# Tuning a minibinder against an Hpt domain-containing protein

The target, an Hpt domain-containing protein from the Solemya velum gill symbiont: MMFTVRFWQSLWSPRRGAFEKILLDMREGDVNDAMRGAHTMKGVAAMVGATTLSSDAGELEKALLAGVETVPDDLIARVRQTYNNTLEIVKTALSIKVDEDITIDEEVISKAELLGELRGIAKRIEEFDSTVEDAVEKLISRVDEPKLSASLGKLQYSLGKYDFDVADSLLTKIVEDLSDS

The starting binder, 67 residues long: SRRERIYALLAGSDIAYEYWKENGEEYKRMFEELKASGEMSPEEVELFAAFYEVGKEIVRERERRAQ

Structure prediction before any mutation:
């Protein structure tokens, strides 16, 4: 479930994409998570008609079942290439803007920095600042947790409709959830 | 349009046909669970819904021709 959302989010942020998660899981010894990721990638590849990626992801899943130490480097390289090619085809088909200069290496925002940004946004909502939606949009680009990203998207949507009372309630909930988690 | 672009991506693909034929209802259940959980932004919701509608369309078209 969450991994499928991560694949779609790869269209906007390749550094935190589904394939990079599989590699991380393999390196950390989280073999079951890596296998689950490869299985989901196989299914998502079929969903979008990416036959080669689906086949390559299936091979990766089988190799992981045999043991992470037995996964050939050739296979990893092939899956990486096919995954990236598939992302480009899907981005083009969906008219999603590609980050060509790319390497704005934005680090994932820390919890403390995120809370500070949200407090600033709260003040701007109280002031009916019409630019606050843009600030939320930029903040979303620095968050890699799917549930938090979705919550921020709801906040952005309400601000775009000028529903500032709803936006304030949503923001309060987000801050509370971050403070308690 | 996004619908037309998704259709171009999926139409004619045997593996997409098989996926949507076998998994379309599971995809819908997954989508509704993700939407209810709050894990998807409005843009993601629109994308998931568009893929579901086009996926259903390509299955219907392929099966009409097979009659």
């Amino acid at each position: 479930m969450m991994f499928t959302v991560r694949f779609w989010q790869s269209l906007w942020s390749p550094r935190r994409g589904a394939f990079e998660k599989i590699l991380l899981d393999m390196r950390e010894g989280d073999v079951n998570d890596a296998m689950r990721g490869a299985h989901t990638m196989k299914g998502v590849a079929a969903m979008v008609g990416a036959t080669t990626l689906s086949s390559d992801a299936g091979e990766l899943e089988k190799a992981l079942l045999a043991g992470v130490e037995t996964v050939p480097d050739d296979l990893i390289a092939r899956v990486r290439q096919t995954y990236n090619n598939t992302l480009e085809i899907v981005k083009t088909a969906l008219s999603i803007k590609v980050d060509e200069d790319i390497t704005i290496d934005e680090e994932v925002i820390s919890k403390a920095e995120l809370l500070g940004e949200l407090r600033g946004i709260a003040k701007r909502i109280e002031e009916f600042d019409s630019t606050v939606e843009d600030a939320v949009e930029k903040l979303i680009s620095r968050v890699d947790e799917p549930k938090l990203s979705a919550s921020l998207g709801k906040l952005q949507y309400s601000l775009g409709k000028y529903d500032f009372d709803v936006a304030d309630s949503l923001l309060t909930k987000i801050v509370e959830d971050l403070s308690d988690s | 349009s996004r619908r037309e672009r998704i259709y171009a991506l999926l139409a004619g693909s045997d593996i997409a046909y098989e996926y949507w034929k076998e998994n379309g209802e599971e995809y819908k259940r997954m989508f509704e669970e993700l939407k209810a959980s709050g894990e998807m932004s409005p843009e993601e919701v629109e994308l998931f819904a568009a893929f579901y509608e086009v996926g259903k369309e390509i299955v219907r078209e392929r099966e009409r021709r097979a009659q």

The site is largely hydrophobic. It takes in the target's N-terminal stretch from M1 to Q9, a patch around target A46, M47 and V48, and a helical surface bearing target A93 and L94. The binder meets it with three helices.

All structures and binding effects described here come from prediction, and none has been measured. Each mutant carries replacements in the binder and is compared with the reference, the best design up to that point.

## Mutant 1

Q: In helix 2, I15 touches target A46, G49 and T51, Y19 covers target G43, A46 and M47, and M30 meets target T4. In helix 3, L47 lies against target W8 and L94. What do I15A, Y19F, M30E and L47I do together?

A: Predicted affinity rises, and this mutant becomes the reference. The binder repositions: A15 keeps target A46 and T51, F19 keeps the tyrosine's partners, E30 moves to target F3, and I47 to target I96. Binder L9 and E44 also gain target A93 and Q9, respectively. Less bulk at 15 and no hydroxyl at 19 may suit this nonpolar patch, but no replacement can be credited alone.

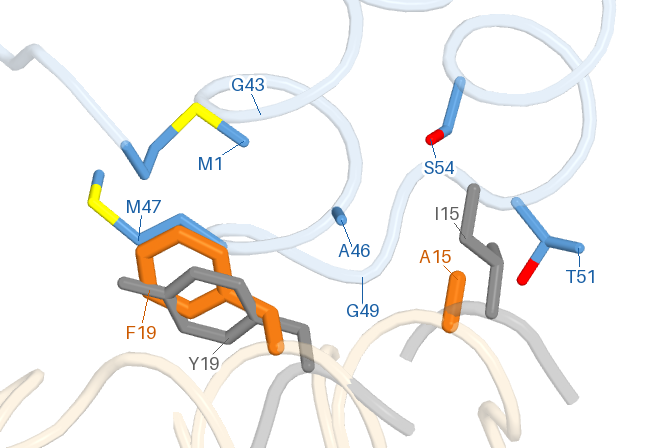
Y19F and I15A beside target G43, A46, M47 and T51, with old side chains gray, new ones orange and target residues blue. Each close-up shows one of several predicted models, with close polar atoms joined by dashes; the text follows the consensus of the predictions, so the two can differ.

## Mutant 2

Q: L9 in helix 1 touches target A93, and F48 in helix 3 rests on target V5 and W8. How does L9P with F48M fare?

A: Predicted affinity falls sharply, and the binder cannot be placed reliably. Proline lacks the backbone NH that a helix needs, making L9P the likelier cause, though F48M may contribute.

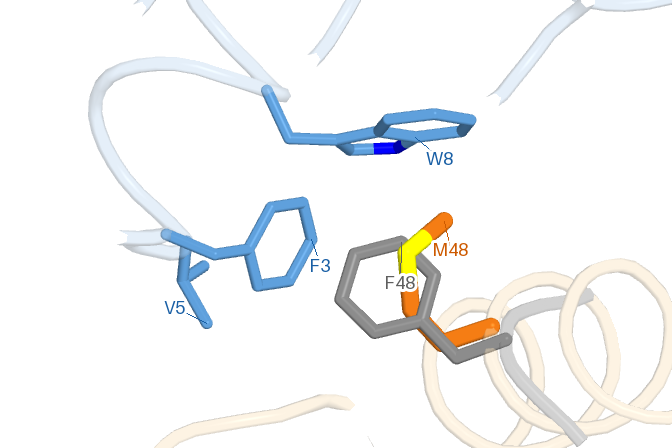
F48M laid onto the reference pose, near target F3, V5 and W8.

## Mutant 3

Q: R5 in helix 1 hydrogen-bonds to the backbone of target A93. F19 covers target G43, A46 and M47, E30 touches target F3, and loop residue M40 grazes target V5. What follows from R5I, F19L, E30Q and M40K?

A: A steep fall in predicted affinity follows, with no dependable model of the complex. Isoleucine cannot supply arginine's side-chain hydrogen bond, and leucine lacks the flat face of phenylalanine. Either could matter, as could the altered charges.

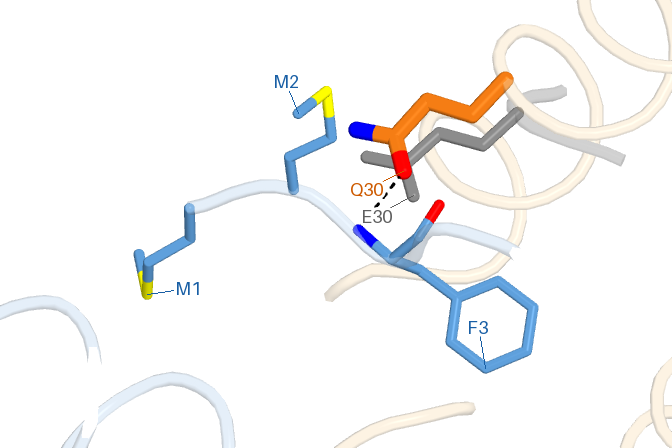
E30Q beside target M1, M2 and F3.

## Mutant 4

Q: F51 in helix 3 sits among target W8, V48 and L94. What is the effect of F51Q?

A: Predicted affinity falls a long way, and the binding arrangement becomes uncertain. The ring bridges separate parts of the site, and a polar amide probably pays to shed water there while filling the space poorly.

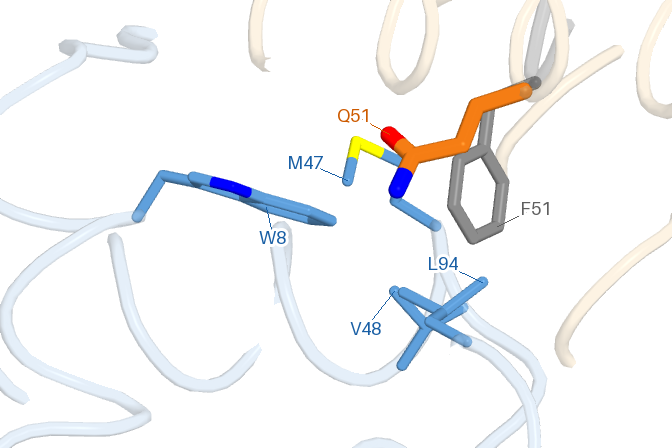
F51Q laid onto the reference pose, among target W8, M47, V48 and L94.

## Mutant 5

Q: L10 in helix 1 leans on target V48. What happens with L10Q?

A: This replacement alone makes predicted affinity fall sharply, leaving no trustworthy pose. Glutamine is close to leucine in size, so polarity is the likely problem: a valine side chain offers its amide no hydrogen bond.

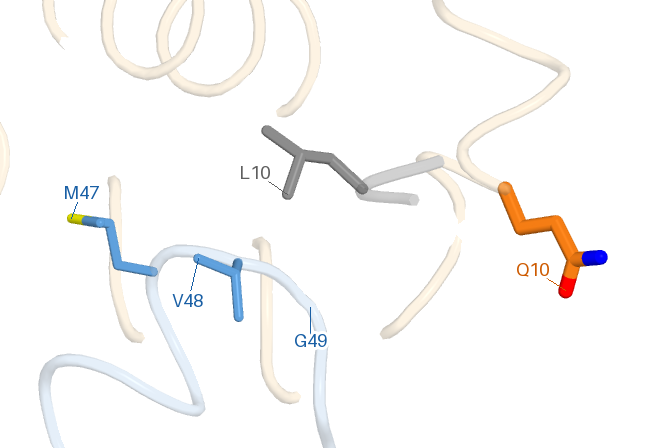
L10Q laid onto the reference pose, near target M47, V48 and G49.

## Mutant 6

Q: L34 in helix 2 contacts target V5, while E46 in helix 3 has no lasting target partner. What comes of L34V and E46I?

A: Predicted affinity falls heavily. V34 still reaches target V5 and I46 stays off the interface, but the binder shifts and its I47 leaves target I96. Both new residues are β-branched, which helices tend to disfavor, so the cost may lie in the binder's own structure.

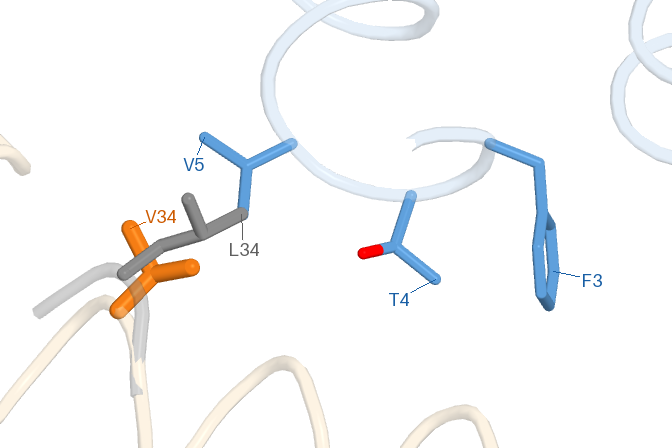
L34V beside target F3, T4 and V5.

## Mutant 7

Q: R5 bonds to the backbone of target A93, and loop residue S13 touches target G49 and hydrogen-bonds to target T51. F19 covers target G43, A46 and M47, and E26 in helix 2 brushes target M1 and M2. How do R5L, S13Q, F19H and E26M perform?

A: The fall in predicted affinity is large, and no convincing complex emerges. The replacements put hydrogen bonds at risk and bring a polar ring to a nonpolar patch, but their shares cannot be separated.

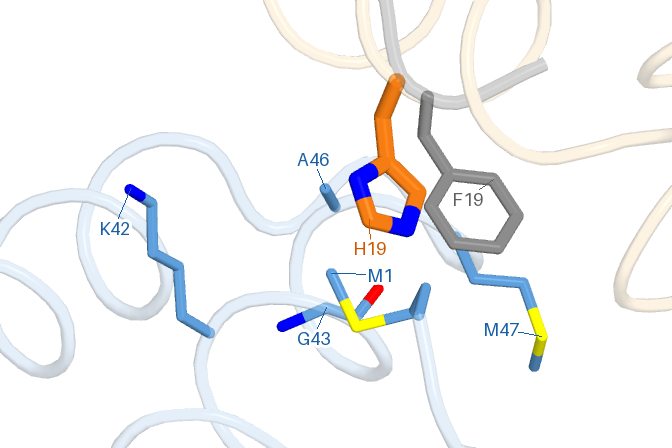
F19H laid onto the reference pose, near target G43, A46 and M47.

## Mutant 8

Q: L9 touches target A93. W20 in helix 2 lies against target M47 and hydrogen-bonds to its backbone. What do L9M and W20Y do?

A: Predicted affinity falls. M9 extends to target V48 and V90 as well as A93, and Y20 preserves both interactions with target M47, while binder I47 loses target I96. The contacts do not clearly explain the decline.

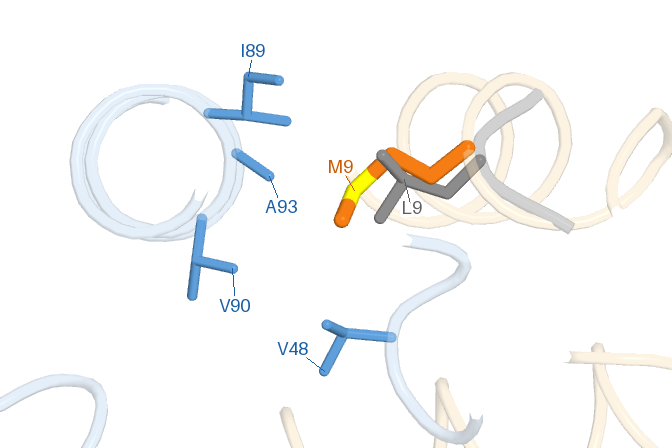
L9M among target V48, I89, V90 and A93.

## Mutant 9

Q: F48 rests on target V5 and W8. What is the result of F48L?

A: Predicted affinity rises, so this mutant is the new reference. L48 keeps target W8 and gives up V5. With no contact added, the reason is uncertain, but a smaller hydrophobic side chain may fit more easily beside the tryptophan.

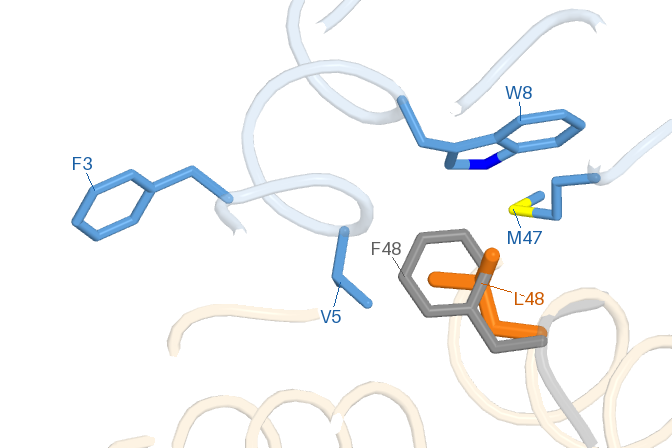
F48L beside target F3, V5, W8 and M47.

## Mutant 10

Q: A16 in helix 2 grazes target A46 and G49. Loop residue E39 forms a salt bridge with target R6 and a backbone hydrogen bond to target Q9. I47 now touches target W8, and F51 meets target W8, M47, V48 and L94. What about A16S, E39L, I47T and F51V?

A: Predicted affinity falls sharply and the binder moves. S16 gains a hydrogen bond to the backbone of target M47, but L39 disengages, T47 turns to target W12, and V51 retains only target W8. Binder S13 also loses its hold on target G49 and T51. Valine is probably too short to bridge the site, though the other replacements may share the blame.

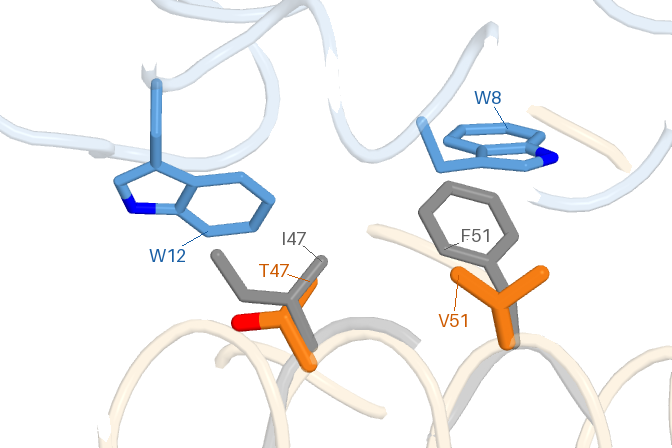
F51V and I47T near target W8 and W12, with the old binder laid onto the new pose.

## Mutant 11

Q: W20 contacts target M47 and bonds to its backbone, and Y27 in helix 2 touches target T4 and M47. What is the effect of W20Y with Y27F?

A: Predicted affinity is about the same, and the reference stays. Y20 again keeps the hydrogen bond, and F27 holds target M47 while trading T4 for V5. Tyrosine seems able to stand in for tryptophan here, which hints that L9M was the costlier part of mutant 8, although the backgrounds differ.

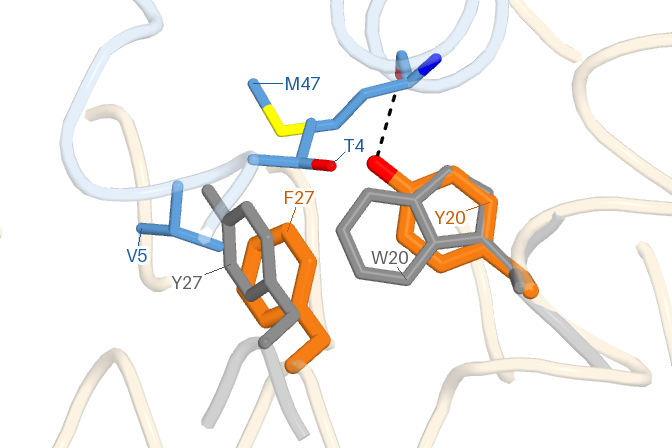
Y27F and W20Y around target T4, V5 and M47.

## Mutant 12

Q: Y27 touches target T4 and M47, whereas F31 in helix 2 only skims target V5. How does Y27F with F31L turn out?

A: Predicted affinity falls steeply. The pose changes, F27 keeps only target M47, L31 makes no stable contact, and binder E30 loses target F3. Since mutant 11 tolerates Y27F, suspicion rests on F31L. The ring at 31 may support the binder's fold.

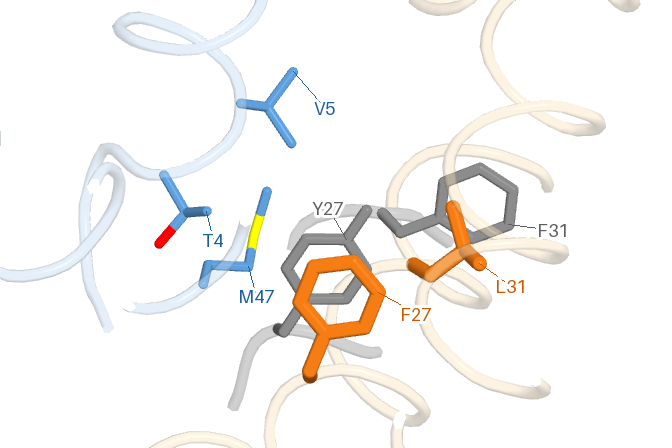
Y27F and F31L near target T4, V5 and M47.

## Mutant 13

Q: S13, in the loop before helix 2, touches target G49 and hydrogen-bonds to target T51. What does S13T do?

A: One added methyl group makes predicted affinity fall sharply. T13 loses both partners and merely brushes target M47. As the binder shifts, its L10 leaves target V48, A15 leaves target T51, and F19 leaves target A46. The loop probably fits too closely to accept a branched side chain.

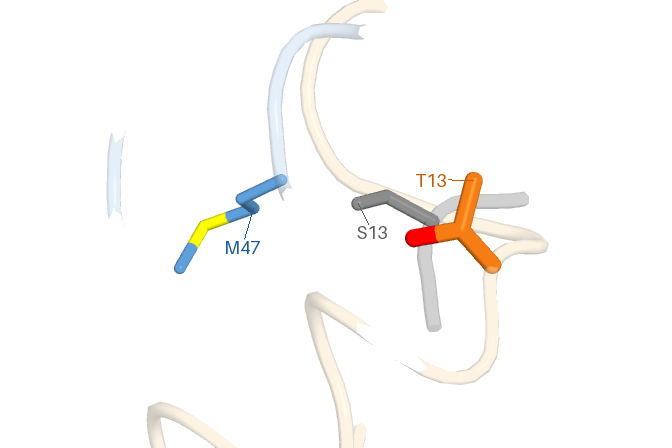
S13T near target M47, with the old binder laid onto the new pose.

## Mutant 14

Q: Y27 touches target T4 and M47, and L34 contacts target V5 and R6. What happens with Y27F and L34A?

A: Predicted affinity rises, and both replacements enter the reference. F27 lies against target F3 and M47, and A34 keeps target V5. Binder F19 and N23 gain target M2, and binder L48 gains target F3, although the salt bridge from binder E39 to target R6 disappears. Alanine is small and favors helices, unlike the valine in mutant 6, and may let the target's N-terminus settle closer. Neither replacement is tested alone.

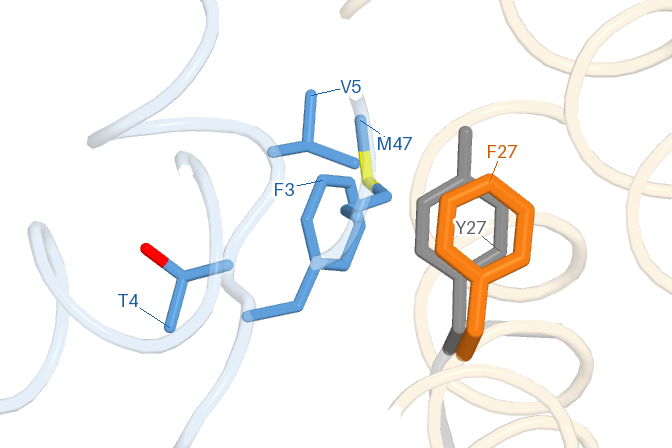
Y27F among target F3, T4, V5 and M47.

## Mutant 15

Q: R5 touches target A93. E30 contacts target F3 and T4 and hydrogen-bonds to the backbone of target V5. What follows from R5F and E30V?

A: Predicted affinity falls markedly. F5 spreads over target I89, T92, A93 and I96, but binder I6 and L9 lose target L94 and A93, respectively. V30 keeps only target F3. The lost hydrogen bond and the rearranged helix 1 contacts may outweigh the added hydrophobic surface.

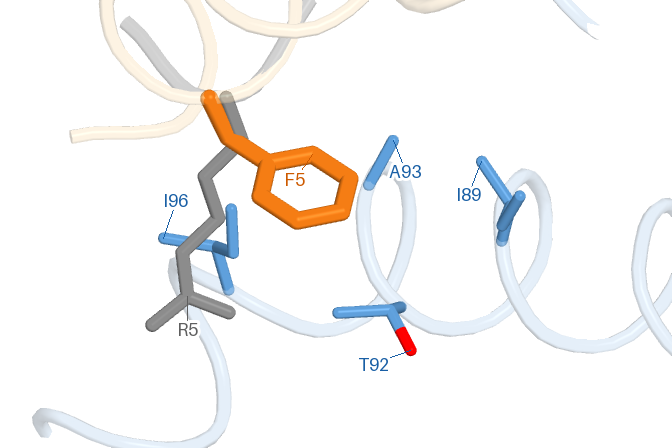
R5F near target I89, T92, A93 and I96, with the old binder laid onto the new pose.

## Mutant 16

Q: A15, near the start of helix 2, touches target A46 and T51. How does A15P fare?

A: Predicted affinity falls. P15 keeps both partners, but binder S13 loses target G49 and binder L9 loses target A93. Proline's rigid ring may nudge the preceding loop out of place.

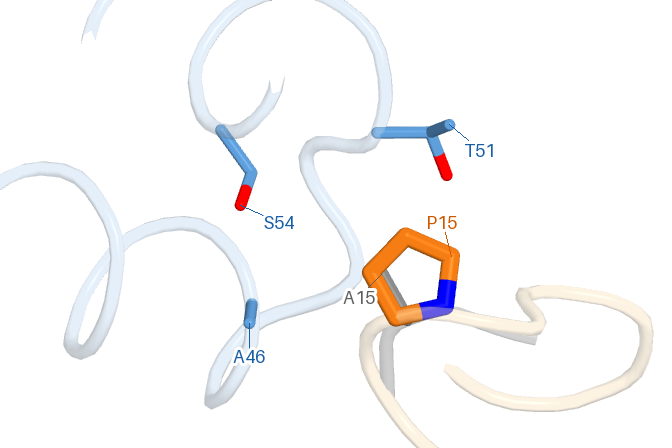
A15P beside target A46, T51 and S54.

## Mutant 17

Q: F31 skims target V5, and E44 in helix 3 touches and hydrogen-bonds to target Q9. What comes of F31M and E44R?

A: There is a large fall in predicted affinity. M31 still skims target V5, but R44 leaves target Q9 for W12. Binder I47 loses target W8, and binder L48 loses target F3. The charge reversal may unseat helix 3, and removing the ring at 31 could also hurt, as suspected in mutant 12.

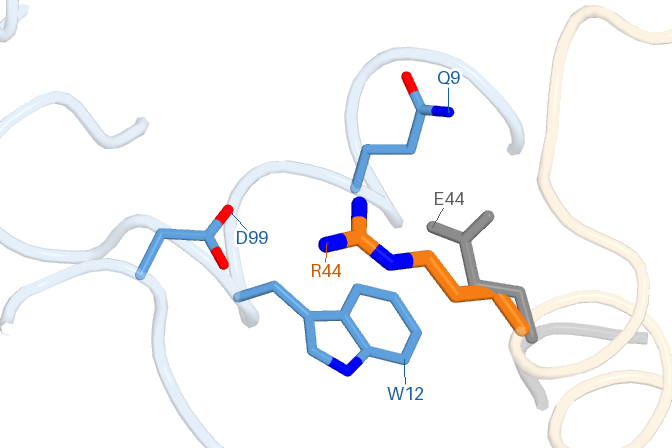
E44R near target Q9, W12 and D99, with the old binder laid onto the new pose.

## Mutant 18

Q: A15 touches target A46 and T51, and W20 lies against target M47 and bonds to its backbone. What do A15E and W20F do?

A: Predicted affinity falls sharply, and the binder's position is unresolved. Glutamate brings charge to a snug contact, while phenylalanine lacks the hydrogen-bond donor that tryptophan and tyrosine share. Either could be responsible.

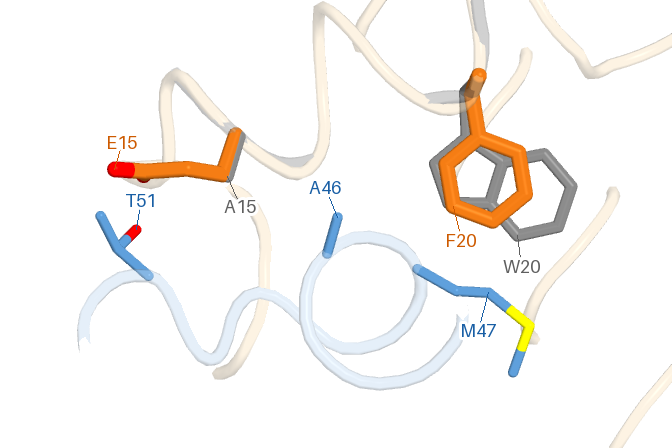
A15E and W20F laid onto the reference pose, near target A46, M47 and T51.

## The resulting design

Mutant 14 is the best overall, with a confidently modelled interface and predicted affinity far above that of the starting binder. It carries I15A, Y19F, Y27F, M30E, L34A, L47I and F48L.

Its sequence: SRRERIYALLAGSDAAYEFWKENGEEFKREFEEAKASGEMSPEEVEILAAFYEVGKEIVRERERRAQ

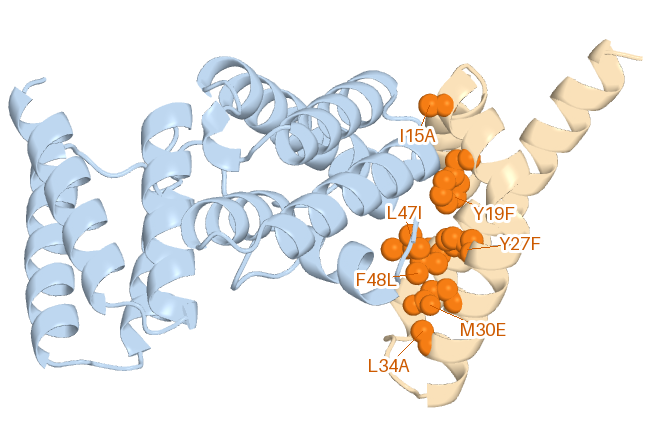
The whole final complex, with the target pale blue, the binder pale orange and side chains that differ from the start as orange spheres.

## What this target wants

The predictions favor a hydrophobic center on the binder: F51 between target W8, V48 and L94, L10 on target V48, and L48 beside target F3 and W8. They also favor serine at binder position 13, bonded to target T51, and alanine over proline at 15. Single replacements support the choices at all five positions.

Evidence from combined replacements is less certain. It favors aromatic binder residues around target M47, with phenylalanine at 19 and 27 and a hydrogen-bond donor, tryptophan or perhaps tyrosine, at 20. Along the target's N-terminal stretch, it favors a small residue at binder position 34 and glutamates at 30 and 44, bonded to the target V5 backbone and to target Q9. Binder R5, L9 and F31 appear worth keeping.

The predictions argue against polar side chains at 10 and 51, extra bulk at 13, and proline at 15 or within helix 1. Extra contacts alone are a poor guide, since the modelled gains come with smaller, well-fitting side chains.